Mutating a nanobody against the flagellar chaperone FliS

The target was FliS from Atribacterota, a secretion chaperone of the family that escorts flagellin before its export. The site was a helical surface with an adjoining loop, where a hydrophobic patch lay among charged side chains.

Target sequence: MNAYMNVVRSYKQNDIDTSSPLRLVVLLYDGAIRFFQLSEKAYSEGDTGKARMYILRAEKIILELLSSLNFEEGGEIAENLANLYRFIIGHCAEINETKYREIIGANCKILTGLREAWSQLEREPNPE

Starting nanobody: QVQLVESGGGSVQAGGSLRLSCAASGYTDSLKLLGWFRQAPGKEREGVAALMTLIDLTYYADSVKGRFTVSLDNAKNTVYLQMNSLKPEDTALYYCAASSRLSVSALDPDSYAYWGQGTQVTVSA

Co-folded model of the target and the binder:
Amino acid sequence: MNAYMNVVRSYKQNDIDTSSPLRLVVLLYDGAIRFFQLSEKAYSEGDTGKARMYILRAEKIILELLSSLNFEEGGEIAENLANLYRFIIGHCAEINETKYREIIGANCKILTGLREAWSQLEREPNPE
Amino acid sequence: QVQLVESGGGSVQAGGSLRLSCAASGYTDSLKLLGWFRQAPGKEREGVAALMTLIDLTYYADSVKGRFTVSLDNAKNTVYLQMNSLKPEDTALYYCAASSRLSVSALDPDSYAYWGQGTQVTVSA
């Protein structure tokens, strides 16, 4: 089972169209990263309402990915992704004015790493 | 279930503008893709514009880029298609469509489960 197929098996087919699973997951990671970055920008400009709104947008993406995991078919990979997603969500709950940039930075670093790994696999899908 | 109702169609001279509306009702919180399609007489239905709601990612057919804008008013559960610089080749029956599934094939009608009845747009030379 290659890494490409592990991603396919890790998500429920009813919730995510798996015909292009790595491309879709990469797009969702990019969206979450963008919303976290927009939240930091809004926060630095003093617009805490907008900053919170963007956090909630990013969380919704991560919650969608988490809720779409198929633990029976995805096994250890699905559990590892779930742990990372729960970590990101938990970090959002701990955010405050002294940890704001630290938490955003950590969440973006995790998502960027996952995004880069899956983007590389998309360029070489289904190697045997 | 989801119900979609289009409005705003009509006749306009080339170069003109129209705004289509699509009111969504039912289980709309689950919708992940919202799209506009069109079908001219004798042609296949084609994707025009779409929105992936989770990430605000928009898609446009090459023939409408720069002229059409898709948008969503979450408070009204209404999807809009702003059509500017209209051409006679834009004449078609326009459909609103929605899906509860995520897909990168947002301009493919097979990605959509819910469809409106359509609204006619006619552009005179």
């Amino acid at each position: 089972m290659n890494a490409y197929m592990n991603v396919v098996r890790s998500y429920k087919q009813n919730d995510i169209d798996t015909s292009s699973p790595l491309r879709l997951v990469v797009l969702l990671y990019d969206g979450a990263i963008r919303f976290f970055q927009l939240s930091e920008k809004a926060y630095s400009e003093g617009d805490t309402g907008k900053a919170r709104m963007y956090i909630l947008r990013a969380e919704k993406i991560i919650l969608e990915l988490l809720s779409s995991l198929n633990f029976e078919e995805g096994g250890e990979i699905a559990e590892n992704l779930a742990n990372l997603y729960r970590f990101i969500i938990g970090h959002c709950a701990e955010i405050n004015e002294t940890k704001y940039r630290e938490i955003i930075g950590a969440n973006c670093k995790i998502l960027t790493g996952l995004r880069e790994a899956w983007s590389q696999l998309e360029r070489e899908p289904n190697p045997e | 279930q989801v119900q979609l109702v289009e409005s705003g169609g009509g006749s306009v001279q080339a170069g003109g503008s129209l705004r289509l509306s699509c009111a969504a009702s039912g289980y709309t919180d689950s919708l992940k893709l919202l799209g506009w399609f069109r079908q001219a007489p004798g042609k296949e239905r084609e994707g025009v514009a779409a929105l992936m709601t989770l990430i605000d990612l928009t898609y446009y057919a090459d023939s409408v880029k720069g002229r059409f804008t898709v948008s969503l008013d979450n408070a009204k559960n209404t999807v809009y298609l702003q059509m500017n610089s209209l051409k006679p080749e834009d004449t078609a029956l326009y459909y609103c469509a929605a899906s509860s599934r995520l897909s990168v094939s947002a301009l493919d009608p097979d990605s959509y489960a819910y469809w409106g009845q359509g609204t006619q747009v006619t552009v005179s030379a």

Residues are numbered sequentially along each chain, without an antibody numbering scheme. All structures and binding effects described here came from computation, not experiment. Each mutant was built on and compared with the template, the best design so far.

The first mutant combined Leu102→Thr and Ser103→Arg in CDR3. Leu102 had rested on target Leu24 and Leu28 and made a backbone hydrogen bond with target Asp17, to which Ser103 also hydrogen-bonded. Predicted affinity was lower. Thr102 kept only Leu24 and Arg103 found no stable partner, so lost packing and a loosened hold on the target loop may both have mattered.

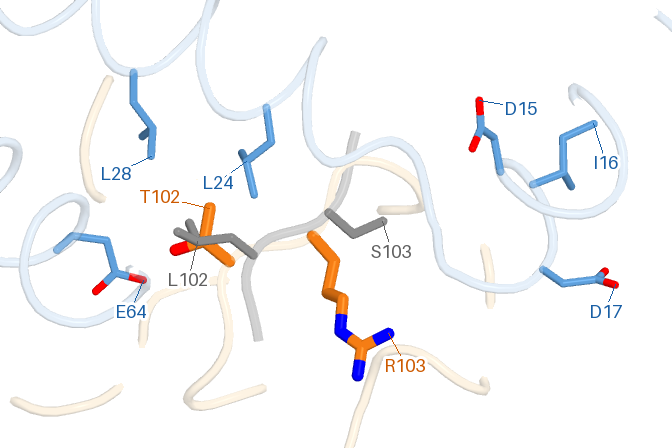
Leu102→Thr and Ser103→Arg near target Asp17, Leu24 and Leu28, with old side chains gray, new ones orange and target residues blue. In every panel, a dashed line is a polar contact in that particular model; the discussion ignores those that don't recur across predictions.

Ile55→Val was paired with Ser103→Leu. Ile55, in CDR2, had nestled against target Leu27, Leu28, Gly31 and Ile61, while Ser103 had bonded to Asp17. Predicted affinity fell sharply, and no reliable complex emerged. Valine fills less space and leucine lacks a hydroxyl, so either could have been responsible.

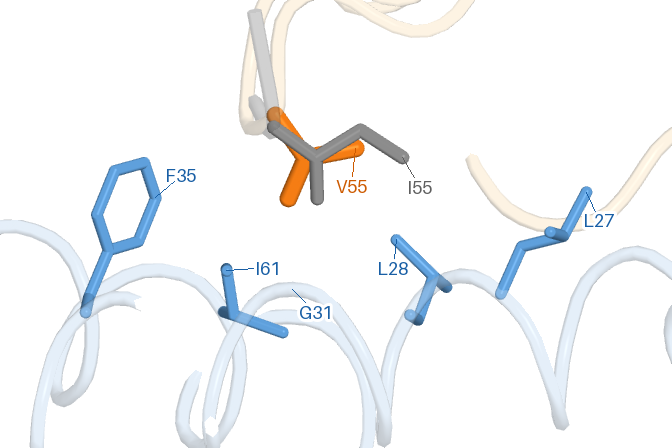
Ile55→Val beside target Leu27, Leu28, Gly31 and Ile61.

Ile55→Arg changed the same patch-filling residue, alongside Arg101→Tyr. Arg101 had touched target Asn14 and Asp17 and hydrogen-bonded to the backbone of target Gln13. The result was much lower predicted affinity, with the binding mode uncertain. The mutant probably suffered from bringing a charge to the hydrophobic patch, removing one beside Asp17, or both.

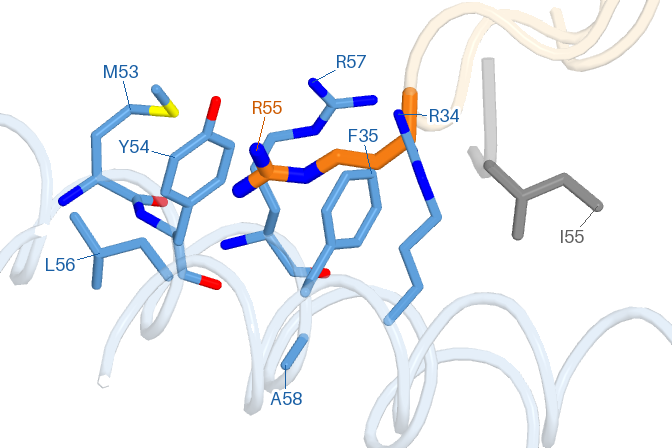
Ile55→Arg laid onto the template's pose, near target Arg34, Phe35 and Arg57.

Leu54→Val and Asp56→Glu altered the residues flanking Ile55. Leu54 had lain against target Lys60 and Glu64, its backbone bonded to target Arg57, with which Asp56 formed a salt bridge. Predicted affinity dropped steeply and the model could not place the nanobody reliably. Both mutations conserved chemistry, suggesting that shape mattered here.

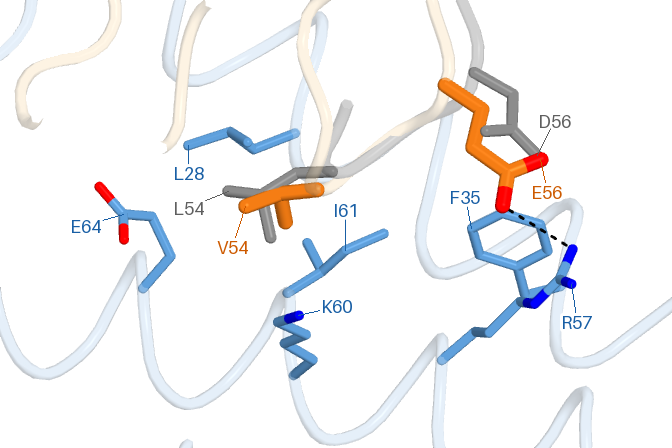
Leu54→Val and Asp56→Glu near target Arg57, Lys60, Ile61 and Glu64.

Asp56→Ser alone changed the salt-bridge partner of target Arg57. This mutant had far lower predicted affinity and no convincing pose. Losing the charge pair was a plausible cause, at least with the surrounding residues unchanged.

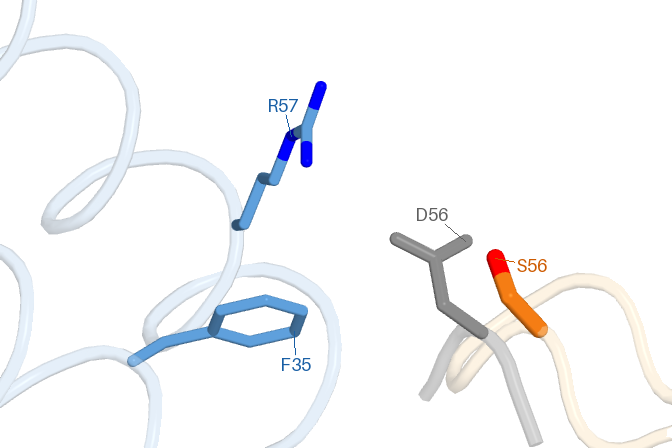
Asp56→Ser beside target Phe35 and Arg57.

Thr53→Lys came with Ser103→His. Thr53 had bonded to target Arg57 through its backbone, and Ser103 to target Asp17. Predicted affinity declined. Lys53 preserved the backbone bond and binder Leu54 gained contact with target Ile61, but His103 lost Asp17, which was the likelier cost.

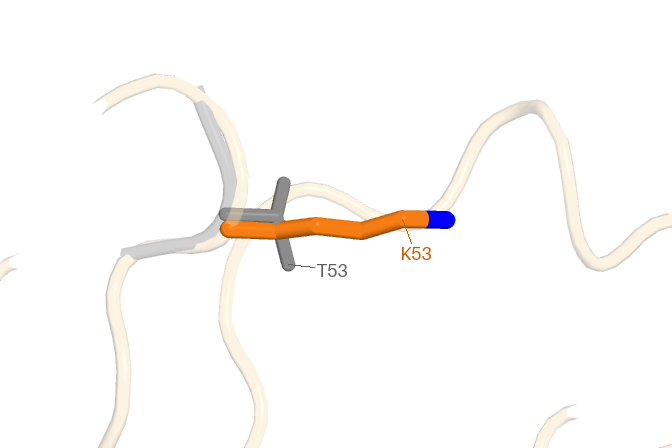
Thr53→Lys, with no target residue near enough to draw.

Leu102→Val and Val104→Trp reshaped CDR3, where Leu102 had covered target Leu24 and Leu28, and Val104 had touched target Arg23 and Leu24. Predicted affinity was much lower. Without a dependable pose, one could only infer that shortening one side chain or enlarging the other spoiled the fit.

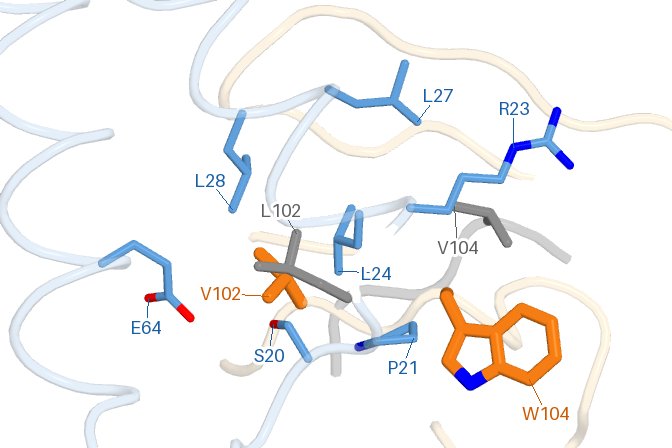
Leu102→Val and Val104→Trp near target Arg23, Leu24, Leu27 and Leu28.

Ile55→Arg was then combined with Tyr59→Met. Ile55 had occupied the hydrophobic patch, whereas Tyr59 had only grazed target Leu27. A large fall in predicted affinity followed, and the complex was unresolved. Arg55 was the stronger suspect, being common to two such mutants, though it was never tested alone.

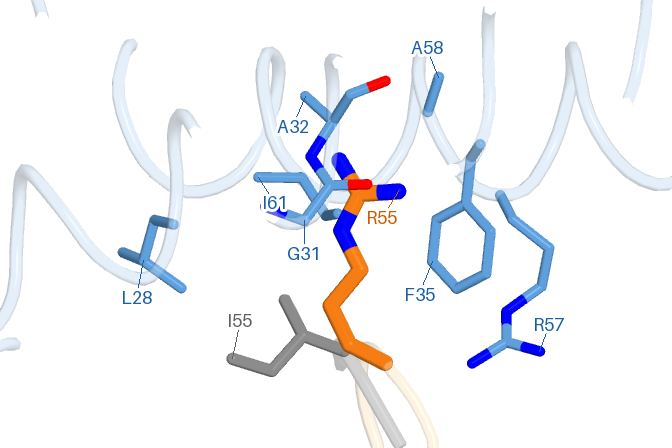
Ile55→Arg laid onto the template's pose, near target Leu28, Gly31, Phe35 and Ile61.

Leu54→Thr and Ser103→Asn replaced the residue lying on target Lys60 and Glu64 and the one bonded to target Asp17. Predicted affinity was far below the template's, with no trustworthy pose. Threonine offers less nonpolar surface, and asparagine may not reproduce serine's bonding geometry.

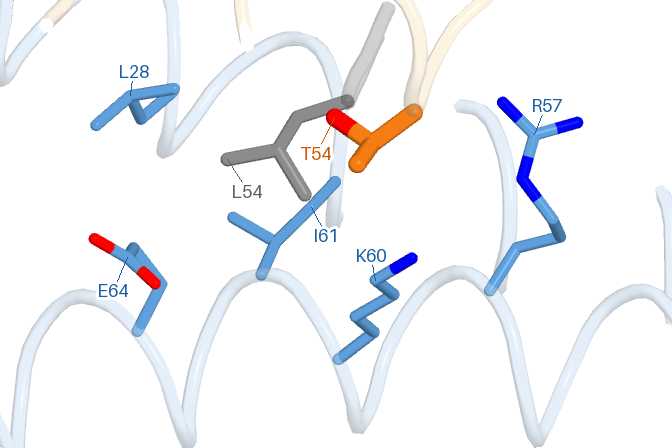
Leu54→Thr laid onto the template's pose, near target Arg57, Lys60 and Glu64.

Leu54→His changed only the side chain against target Lys60 and Glu64. On its own it lowered predicted affinity greatly and left the binding mode in doubt. Together with the valine and threonine mutants, this suggested that leucine's shape and reach suited the nonpolar stems of those charged residues.

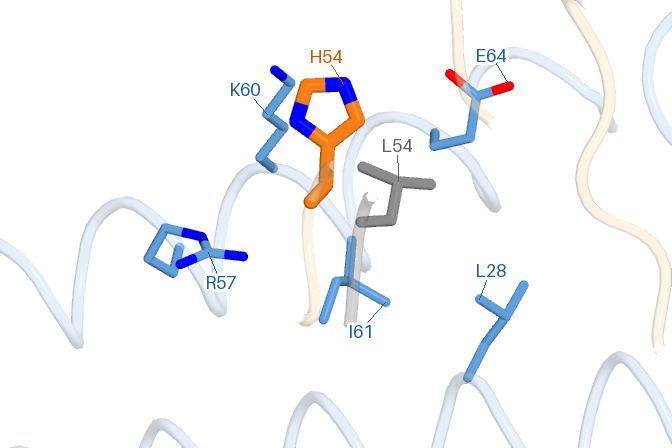
Leu54→His laid onto the template's pose, near target Lys60, Ile61 and Glu64.

Asp56→Ser was also tried with Tyr59→Glu, changing both the salt bridge to target Arg57 and the light touch on target Leu27. Predicted affinity was essentially unchanged, and the template stayed. Ser56 hydrogen-bonded to target Arg57, while Glu59 had no lasting contact. The salt bridge was therefore not always required. Glu59 restored the net charge, but the contacts did not explain the rescue.

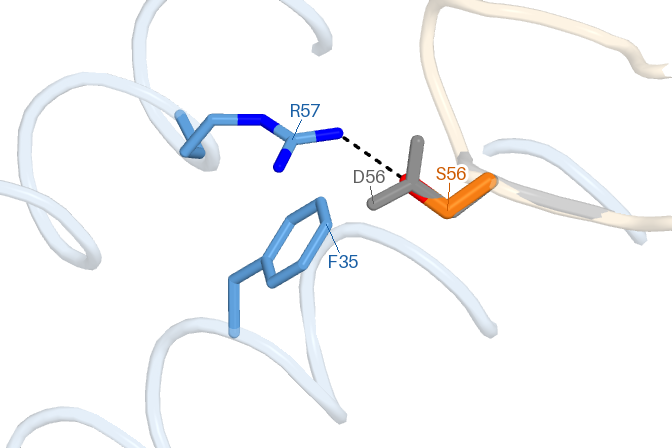
Asp56→Ser with target Phe35 and Arg57.

Binder Leu57→Arg was joined by Pro109→Val. Leu57 had leaned on target Leu27, and Pro109 had no regular target contact. Predicted affinity was higher, and this mutant became the template. Binder Arg57 kept the Leu27 contact, presumably through its aliphatic stem, and binder Leu54 gained target Ile61. Yet the new arginine sat near the like charge of target Arg23, and Val109 made no steady contact, so the gain had no clear explanation.

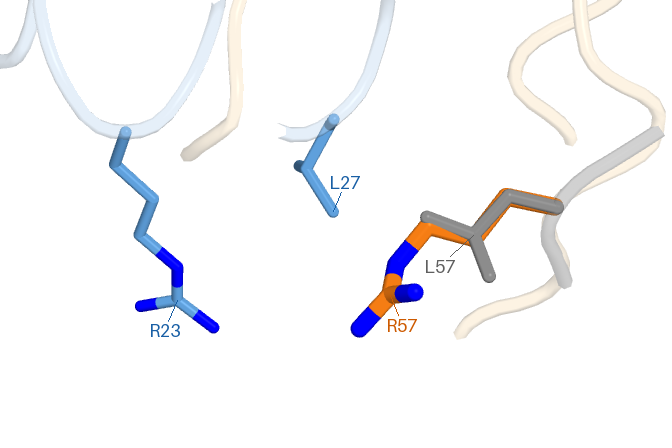
Binder Leu57→Arg beside target Arg23 and Leu27.

Ala106→Val enlarged a CDR3 residue that had no consistent contact with FliS. Predicted affinity held level, and the mutation was not kept. Valine also stayed clear of the target, which probably explained the indifference.

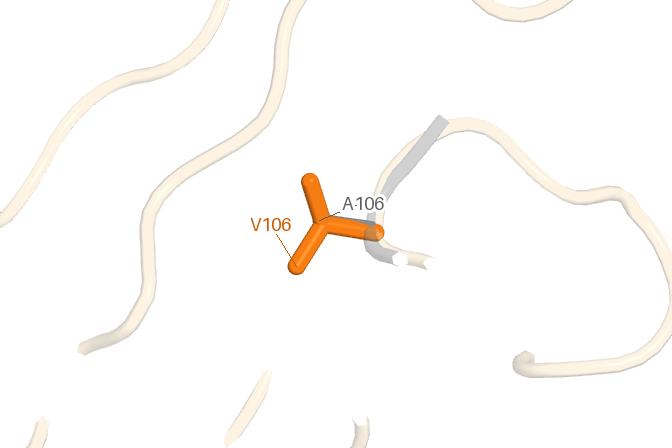
Ala106→Val, with no target residue within drawing range.

Ser105→Arg and Ser111→Asn replaced two CDR3 serines, neither steadily touching the target. Predicted affinity rose, and both were carried forward. Arg105 formed a salt bridge with target Asp17, while Asn111 remained unengaged. The added charge pair was the likely benefit, although neither mutation was isolated.

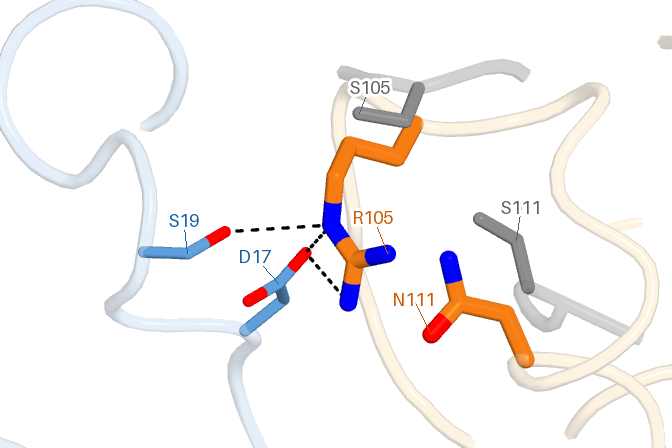
Ser105→Arg and Ser111→Asn, with target Asp17 and Ser19.

Leu102→Trp was paired with Val104→Pro. In this template, Leu102 touched target Leu24 and made backbone bonds to target Asp15 and Asp17, while Val104 met target Arg23 and Leu24. The mutant's predicted affinity was much lower. Trp102 kept only Leu24 and Pro104 merely brushed Arg23. In CDR2, Met52 lost target Leu24, and Thr53 and Leu54 lost their backbone bonds to target Arg57. A bulky ring or a constrained backbone may have shifted the whole nanobody.

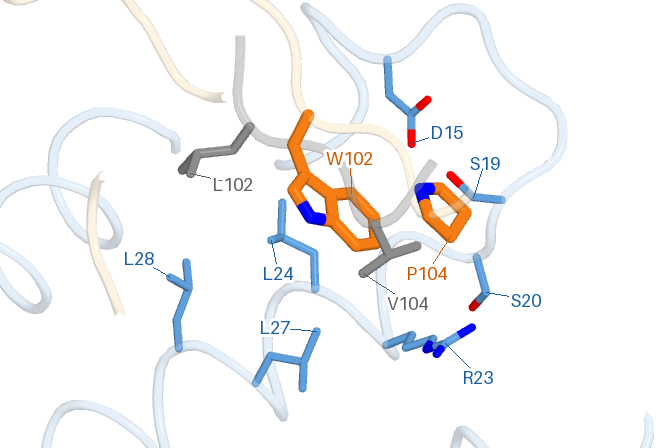
Leu102→Trp and Val104→Pro near target Asp15, Arg23, Leu24 and Leu28.

Val104→Glu alone replaced the side chain resting on target Arg23 and Leu24. It gave higher predicted affinity and became the template. Glu104 formed a salt bridge with Arg23 and packed against it and target Leu27, while the backbone of binder Ile55 gained a hydrogen bond to target Arg34. Glutamate probably suited this edge of the patch by combining a nonpolar stem with a complementary charge, perhaps also easing repulsion between target Arg23 and binder Arg57.

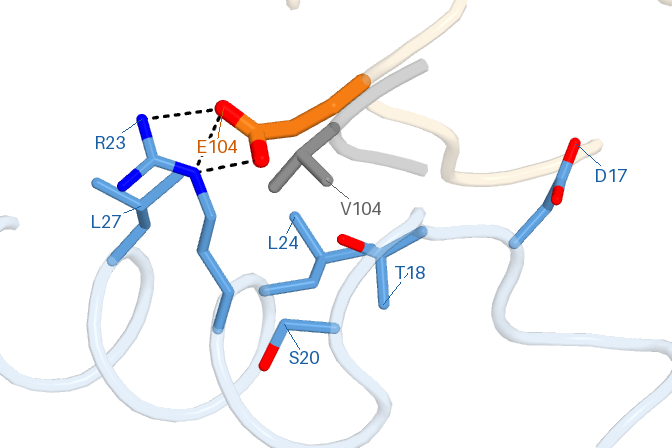
Val104→Glu near target Arg23, Leu24 and Leu27.

Glu104→Leu was combined with Arg105→Asp. Glu104 had paired with target Arg23, while Arg105 now only skimmed target Asp17. Predicted affinity went down. Leu104 packed on target Arg23 and Leu24 without a salt bridge, and Asp105 had no stable contact. Binder Leu102 gained target Glu64, but binder Lys32 lost its packing there, and Ser103 lost its bond to Asp17. Removing one charge pair and placing an acid near Asp17 may both have hurt.

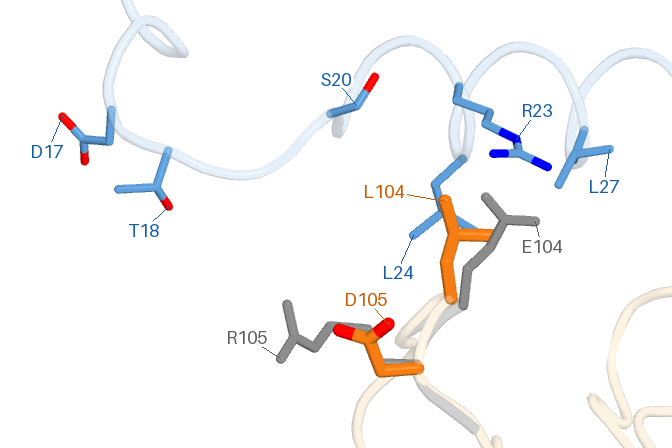
Glu104→Leu and Arg105→Asp near target Asp17, Arg23, Leu24 and Leu27.

The best design overall was the Val104→Glu mutant, which also carried Leu57→Arg, Pro109→Val, Ser105→Arg and Ser111→Asn. Its interface was confidently modelled, and its predicted affinity was far higher than the starting nanobody's.

Final nanobody: QVQLVESGGGSVQAGGSLRLSCAASGYTDSLKLLGWFRQAPGKEREGVAALMTLIDRTYYADSVKGRFTVSLDNAKNTVYLQMNSLKPEDTALYYCAASSRLSERALDVDNYAYWGQGTQVTVSA

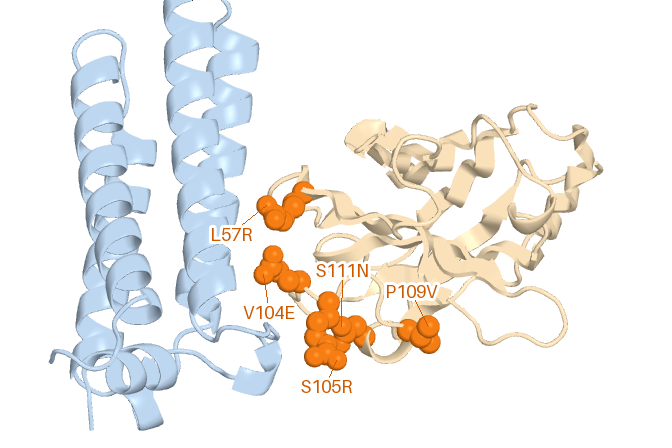
The final complex, with FliS pale blue, the nanobody pale orange and side chains differing from the start as orange spheres.

Against FliS, the predictions favored aliphatic side chains over target Leu24, Leu27, Leu28 and Ile61, supplied by binder Met52, Leu54, Ile55 and Leu102. Every mutant that changed Leu54, Ile55 or Leu102 had lower predicted affinity, though only position 54 was tested alone. The same held for Ser103, always changed in pairs, whose small hydroxyl side chain appeared to suit target Asp17.

Around that core, the predictions favored complementary charge: binder Glu104 against target Arg23, Arg101 and possibly Arg105 near target Asp17, Lys32 (never varied) against target Glu64, and Asp56 against target Arg57, where serine sufficed only alongside Glu59. They argued against shortened or polar core residues, tryptophan or proline in this stretch of CDR3, and changes that disturbed the backbone bonds to target Asp17 and Arg57.